Scientist: The target is SecB, a preprotein translocase subunit from Vibrio: MSKFDINLAELQSIRLSSSSFQVLDEDHLFEGGSIRFLCELTLFDDDKSKDNTPLEGKCSVNVRAIKPETKDQPLFEADYNYIVFFNVINHEVLFNLENRQRADYCLEKIYPLIREDLMSCFDRAGLRQIYLPFSFKVDED

The starting nanobody, numbered sequentially, is: QVQLQESGGGLVQAGGSLRLSCAASGNFSRIPRMGWYRQAPGKEREFVAAIYSDGYIKYADSVKGRFTISRDNAKNTVYLQMNSLKPEDTAVYYCASSNNEYWGQGTQVTVSS

The two are predicted to dock like this:
Amino acid sequence: MSKFDINLAELQSIRLSSSSFQVLDEDHLFEGGSIRFLCELTLFDDDKSKDNTPLEGKCSVNVRAIKPETKDQPLFEADYNYIVFFNVINHEVLFNLENRQRADYCLEKIYPLIREDLMSCFDRAGLRQIYLPFSFKVDED
Amino acid sequence: QVQLQESGGGLVQAGGSLRLSCAASGNFSRIPRMGWYRQAPGKEREFVAAIYSDGYIKYADSVKGRFTISRDNAKNTVYLQMNSLKPEDTAVYYCASSNNEYWGQGTQVTVSS
């Protein structure tokens, strides 16, 4: 039996609710650096959630580019916020997960869309060298 | 959703210290950023300090060197150590998380001469 045989929830909709991108250090911006990517999904934990009621969530994303030479200040910072809804397929299994595991499961479903949004932002800012991974691992901190 | 609970406010003499705490609970994956804002009577809410889950820290210029923010990632709790307090620091202090999508109810800090 594979972990891919279990479908607990699927994305119904995702909407960008706010975004910002700000260059903070023009002098070093195009010299390269390291990317810090932070992402959180919160789910509206309603014990009364029903099979026919979408599970609502909010996703908050922060991306910073840093270099050792700019120690306390990022080269740029992006903040994106999304409102998401999931169709719950297996209510009992999904809600028996620990809160973080449930949120991480759902976050992995939306990450590819978030990645494309951020990479589009970087492209519009002339930062085509920035590359985010194709998949998200929430436990790497 | 995320629930934020502040504690540690109170009355203190100028030059004194207070330590604020904010604990986050709820149905979330992780919290990338937590921080403090304050609002004095008749003024707009202003940024005080923020700490990111990867250890990056920001301070407002007005508190740099006097305030120290820290967090316990395992407890999803952020702390604000406020030293060398001035009457100008008198305000309601609010905890915020997730790009300011979630806010606590606020805790009063009053610094007397």

Colleague: All structures and binding effects here are computed, not measured, and may be mistaken.

Scientist: What does the nanobody make of arginine in place of Ile31 in CDR1 and threonine in place of Tyr102 in CDR3? The old residues touch target Glu40 and Thr42, respectively.

Colleague: Predicted binding is about the same, so the baseline stays. Arg31 forms a salt bridge with Glu40, while Thr102 has no steady contact. Gain and loss may cancel.

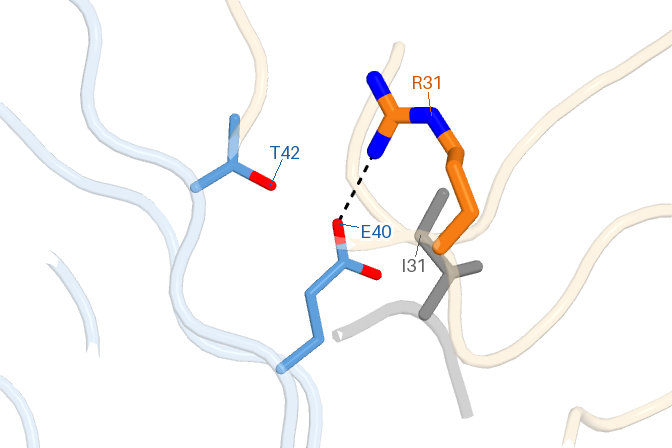
Arginine in place of Ile31 near target Glu40 and Thr42, with the old side chain gray, the new orange and the target blue. Only one of the repeated predictions is pictured each time, with dashes for its possible hydrogen bonds; the description keeps to bonds found in a majority of the models.

Scientist: And glutamate in place of Ser29 and Arg30 in CDR1, and of Asp54 in CDR2? Ser29 hydrogen-bonds to target Leu41, while the others pair with target Asp141 and Arg64, respectively.

Colleague: Predicted affinity is far lower, with no reliable pose. Added negative charge near target Asp104 and Asp141 could be responsible.

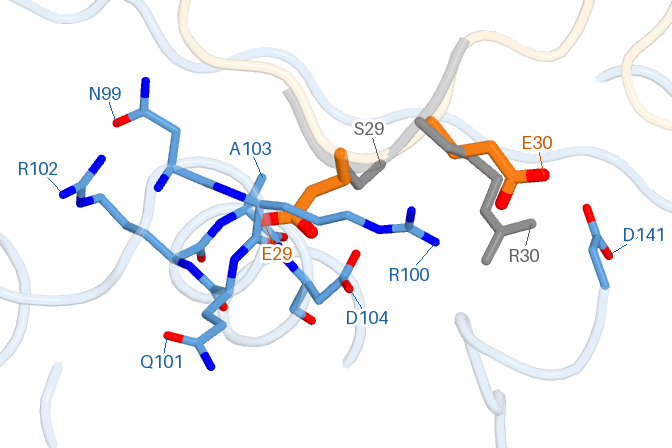
Glutamate in place of Ser29 and Arg30, overlaid on the earlier pose near target Arg100, Asp104 and Asp141.

Scientist: What about glutamate in place of Ser29, asparagine in place of Asp54 and histidine in place of Asn99? That CDR3 asparagine hydrogen-bonds to target Asn81.

Colleague: This ranks far worse, and the pose is again uncertain. Both this step and the previous one introduce Glu29 and alter Asp54, so either may be at fault.

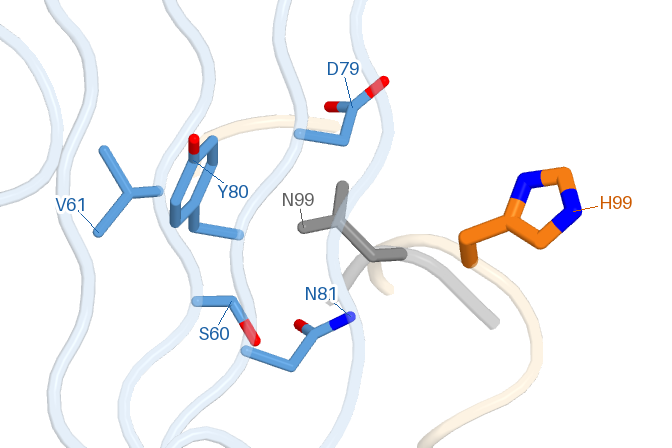
Histidine in place of Asn99, overlaid on the earlier pose near target Asp79 and Asn81.

Scientist: Next come threonine in place of Ser29, phenylalanine in place of Pro32 and tyrosine in place of Arg33, all in CDR1. Pro32 touches target Leu38 and Glu40, and Arg33 pairs with target Asp79.

Colleague: Predicted binding is stronger, making this the baseline. Thr29 keeps the bonds to Leu41, and Tyr33 gives up the salt bridge. Phe32 spreads onto target Ser60, Val61 and Asn62 and adds a backbone hydrogen bond to Glu40, which proline cannot donate. That may drive the gain.

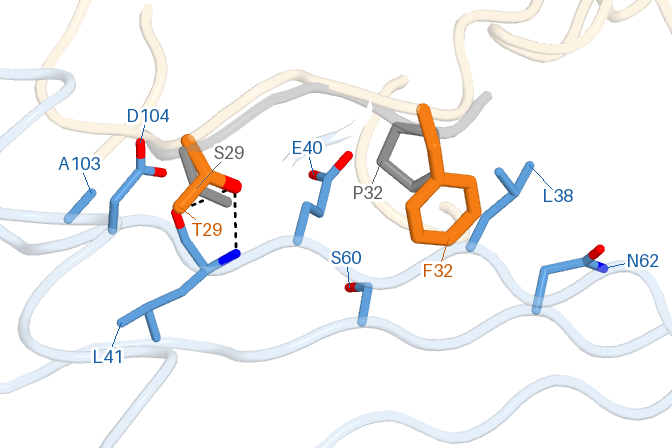
Threonine in place of Ser29 and phenylalanine in place of Pro32, near target Leu38, Glu40, Leu41 and Asn62.

Scientist: Now isoleucine in place of Thr29, with threonine in place of Ser53 and valine in place of Tyr56 in CDR2? Ser53 grazes target Leu38, and Tyr56 rests against target Arg64 and Pro74.

Colleague: The predicted effect is strongly negative. In a different pose, Ile29 meets Leu38 and Val56 meets target Lys58. Isoleucine may be too bulky for threonine's spot.

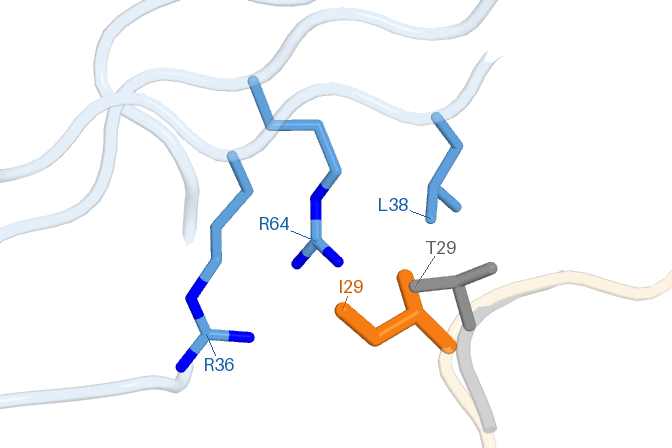
Isoleucine in place of Thr29 near target Arg36 and Leu38, with the old binder overlaid on the new pose.

Scientist: How about histidine in place of Thr29, and glutamine in place of Arg30 and Tyr56? Arg30 currently pairs with target Asp139.

Colleague: It is predicted to bind much more weakly. The nanobody docks differently, with His29 at target Arg36, Gln30 at Asn62 and Gln56 at Lys58. Bulk at 29 is again suspect, but so is losing Tyr56.

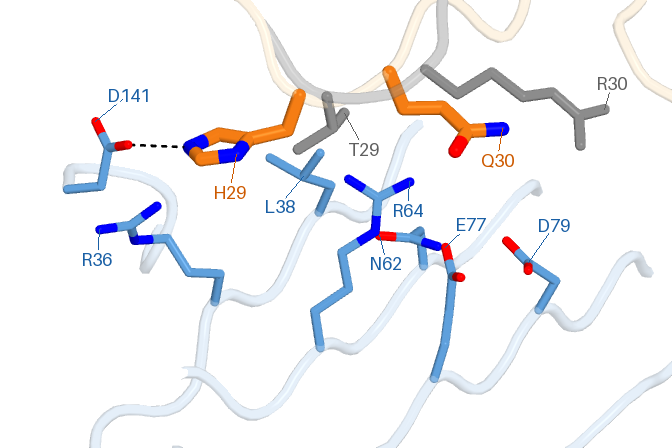
Histidine in place of Thr29 and glutamine in place of Arg30 near target Arg36 and Asn62, with the old binder overlaid.

Scientist: And glycine in place of Thr29, with aspartate in place of Tyr102? They hydrogen-bond to target Leu41 and Thr42, respectively.

Colleague: That ranks far worse. Neither new residue holds a steady contact, the pose shifts, and the nanobody's Gln1 and Asn27 lose their backbone bonds to target Leu43. Aspartate may suit this acid-rich surface poorly, though the mutations aren't separated.

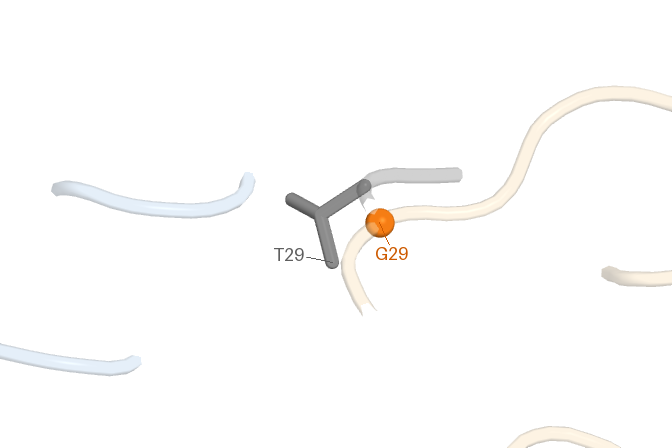
Glycine in place of Thr29, with the old binder overlaid and no target residue close enough to draw.

Scientist: What of tryptophan in place of Phe32, histidine in place of Tyr52 and asparagine in place of Tyr102? Tyr52, in CDR2, shares target Leu38 and Asn62 with Phe32.

Colleague: Predicted binding is much weaker, and no dependable pose emerges. Tryptophan might overcrowd that shared patch.

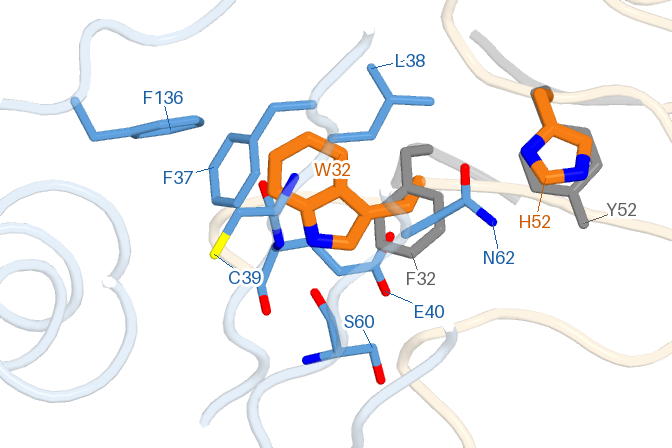
Tryptophan in place of Phe32 and histidine in place of Tyr52, overlaid on the earlier pose near target Leu38 and Asn62.

Scientist: Suppose histidine in place of Tyr52 comes with serine in place of Tyr33 and aspartate in place of Tyr102. Tyr33 only brushes target Glu40.

Colleague: Predicted affinity is lower. His52 keeps tyrosine's contacts, but Ser33 and Asp102 make no steady ones. The pose shifts and the backbone bonds to target Leu43 go again, which casts suspicion on Asp102.

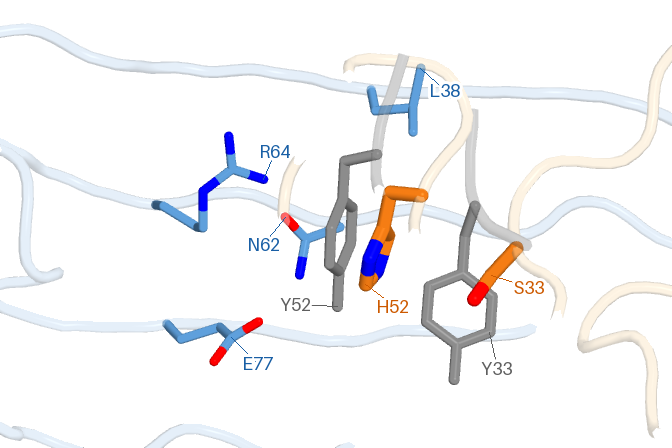
Histidine in place of Tyr52 and serine in place of Tyr33, with target Leu38 and Asn62.

Scientist: Then tyrosine in place of Asn27, aspartate in place of Tyr56 and histidine in place of Glu101? Asn27, in CDR1, bonds to target Leu43, Asp45 and Arg102, while Glu101, in CDR3, pairs with target Lys58.

Colleague: The predicted effect is heavily negative, with no trustworthy pose. All three CDRs change at once, so the cause is unclear, though a ring may not fit among Asn27's partners.

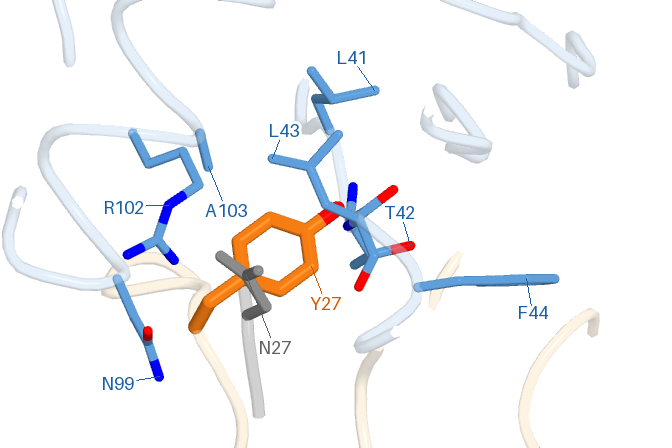
Tyrosine in place of Asn27, overlaid on the earlier pose near target Leu43 and Arg102.

Scientist: What happens with glycine in place of Thr29, and leucine in place of Ile31 and Phe32? Thr29 bonds to target Leu41, Ile31 skims Glu40, and Phe32 covers the strands around Leu38 and Asn62.

Colleague: It is predicted to bind more tightly and becomes the baseline. Leu32 keeps most of phenylalanine's contacts, while Gly29 and Leu31 touch only lightly. Asn27 gains a hydrogen bond to target Phe44's backbone, so perhaps the loop settles better. Gly29 alone seems unlikely to explain the earlier drop alongside Asp102.

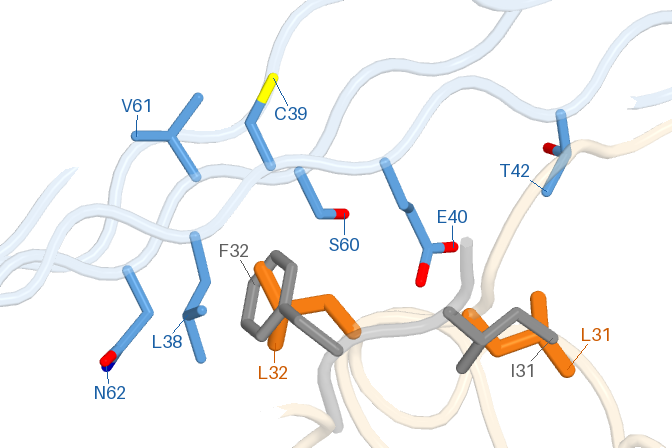
Leucine in place of Phe32 and Ile31, near target Leu38, Glu40, Thr42 and Asn62.

Scientist: And histidine in place of Asn27, with aspartate in place of Tyr102? The old pair bonds to target Thr42, Leu43, Phe44 and Arg102.

Colleague: Predicted affinity is much lower. His27 bonds to target Asp45 and Asn99 instead, and Asp102 finds no steady partner. The backbone pairing with Leu43 disappears, as in every Asp102 variant so far, suggesting that it matters.

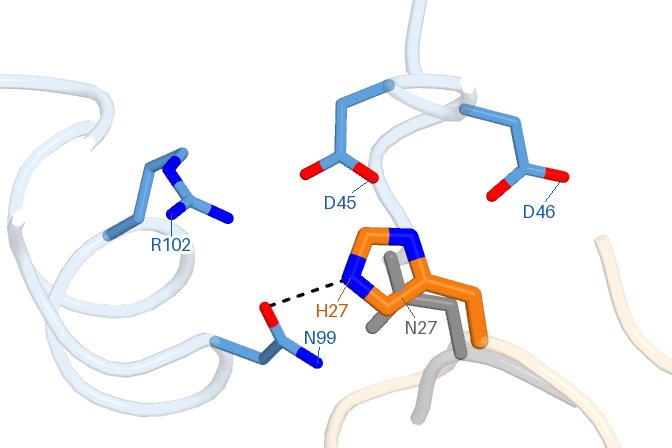
Histidine in place of Asn27 near target Asp45 and Asn99, with the old binder overlaid.

Scientist: How do glutamate in place of Arg30 and histidine in place of Leu32 fare? Arg30 bonds to target Asp139's backbone, and Leu32 lies across the strands.

Colleague: They rank far worse. Glu30 has no lasting contact, and His32 keeps only target Leu38 and Ser60. The target's acidic tail probably repels glutamate, and polar histidine may fit leucine's patch poorly.

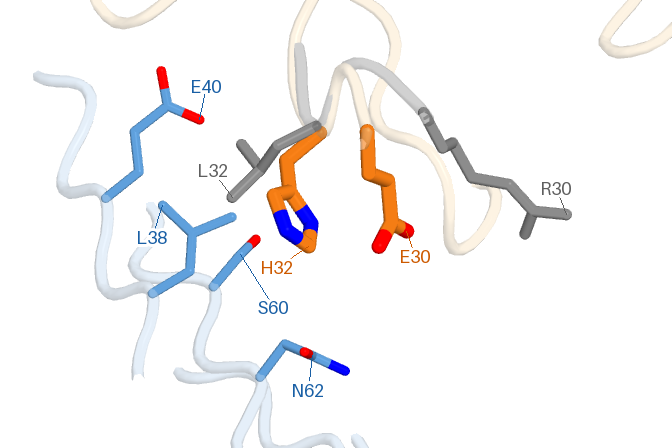
Histidine in place of Leu32 and glutamate in place of Arg30, with target Leu38, Ser60 and the old binder overlaid.

Scientist: What about arginine in place of Tyr33 and leucine in place of Glu101? Tyr33 grazes target Glu40, and Glu101 forms a salt bridge with target Lys58.

Colleague: The predicted effect is positive, and both mutations join the baseline. Arg33 also just grazes Glu40, and Leu101 lies against Lys58 without a salt bridge. The contacts don't explain the gain, though a more positive nanobody may suit this acidic target.

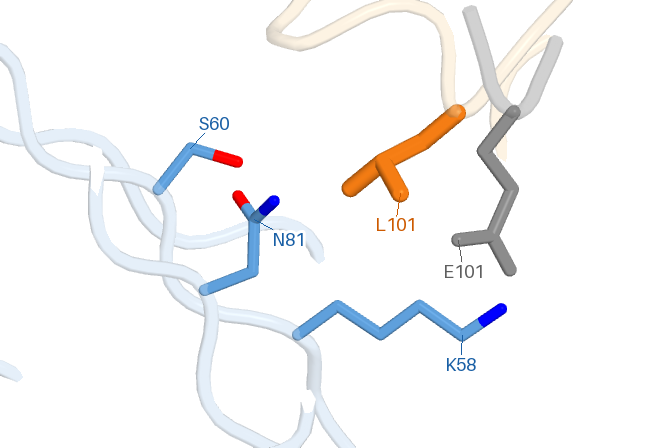
Leucine in place of Glu101, near target Lys58, Ser60 and Asn81.

Scientist: Next, serine in place of Gly26 and leucine in place of Phe28 in CDR1, with glutamine in place of Asp54? They contact target Asn99, Thr42 and Arg64, respectively.

Colleague: Predicted binding is far weaker, and the pose can't be placed reliably. Every Asp54 replacement has gone this way, hinting that its salt bridge matters, but none came alone.

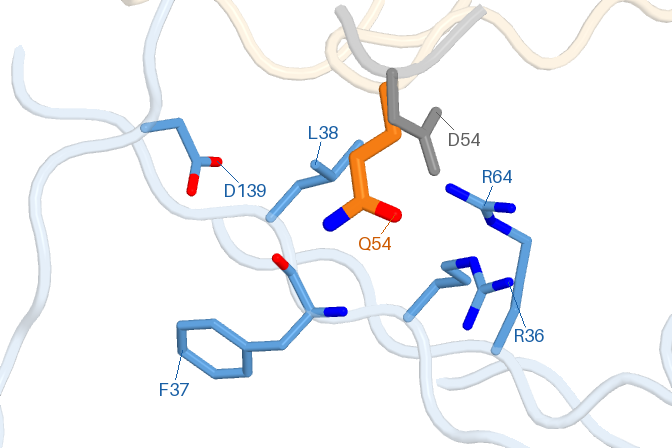
Glutamine in place of Asp54, overlaid on the earlier pose near target Leu38 and Arg64.

Scientist: And serine in place of Gly29, isoleucine in place of Leu31 and glycine in place of Ser98? The first two touch lightly, while Ser98, in CDR3, hydrogen-bonds to target Glu40.

Colleague: This ranks worse. Ser29 regains the bonds to target Leu41 and Ile31 skims Glu40, but Gly98 loses its hydrogen bond, as does Tyr102 with Thr42. Those losses may outweigh the gain.

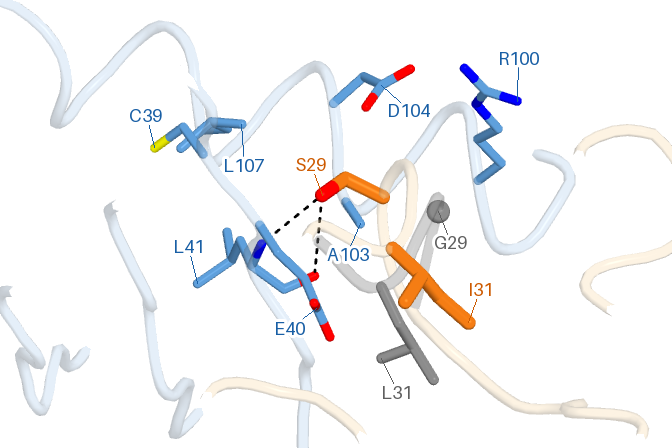
Serine in place of Gly29 and isoleucine in place of Leu31, near target Glu40, Leu41 and Ala103.

Scientist: Which design is best overall?

Colleague: The baseline carrying Gly29, Leu31, Leu32 and Leu101, with Arg33 restored. It ranks far better than the start, and its predicted interface is confident: QVQLQESGGGLVQAGGSLRLSCAASGNFGRLLRMGWYRQAPGKEREFVAAIYSDGYIKYADSVKGRFTISRDNAKNTVYLQMNSLKPEDTAVYYCASSNNLYWGQGTQVTVSS

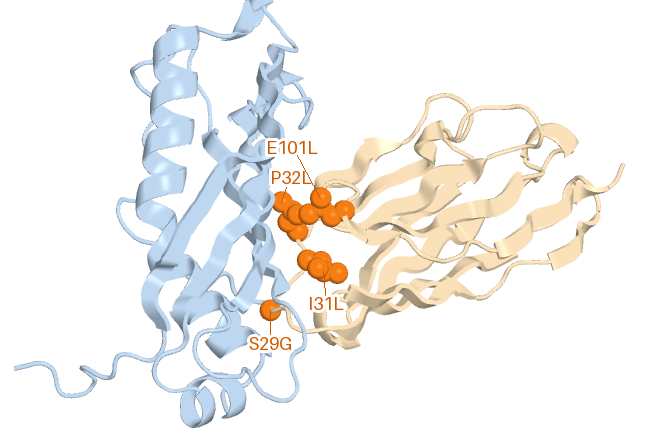
The final complex, target pale blue and nanobody pale orange, with side chains that differ from the start as orange spheres.

Scientist: So what does this target want?

Colleague: The predictions favor a CDR1 that follows the target's strand from Leu38 to Leu43. On the nanobody, that means Asn27 for hydrogen bonds, a small residue at 29, Arg30 facing the acidic tail, and leucine or phenylalanine at 32. In CDR2, they favor Tyr52 on target Leu38, with Asp54 and Tyr56 at target Arg64. In CDR3, they favor Ser98 bonding to target Glu40 and Asn99 to target Asn81, while 101 needs no charge.

Since mutations came in groups, individual verdicts are inferences, but the predictions argue against rings at 27, large side chains at 29, tryptophan or histidine at 32, replacing Asp54, and acidic residues at 30 or 102.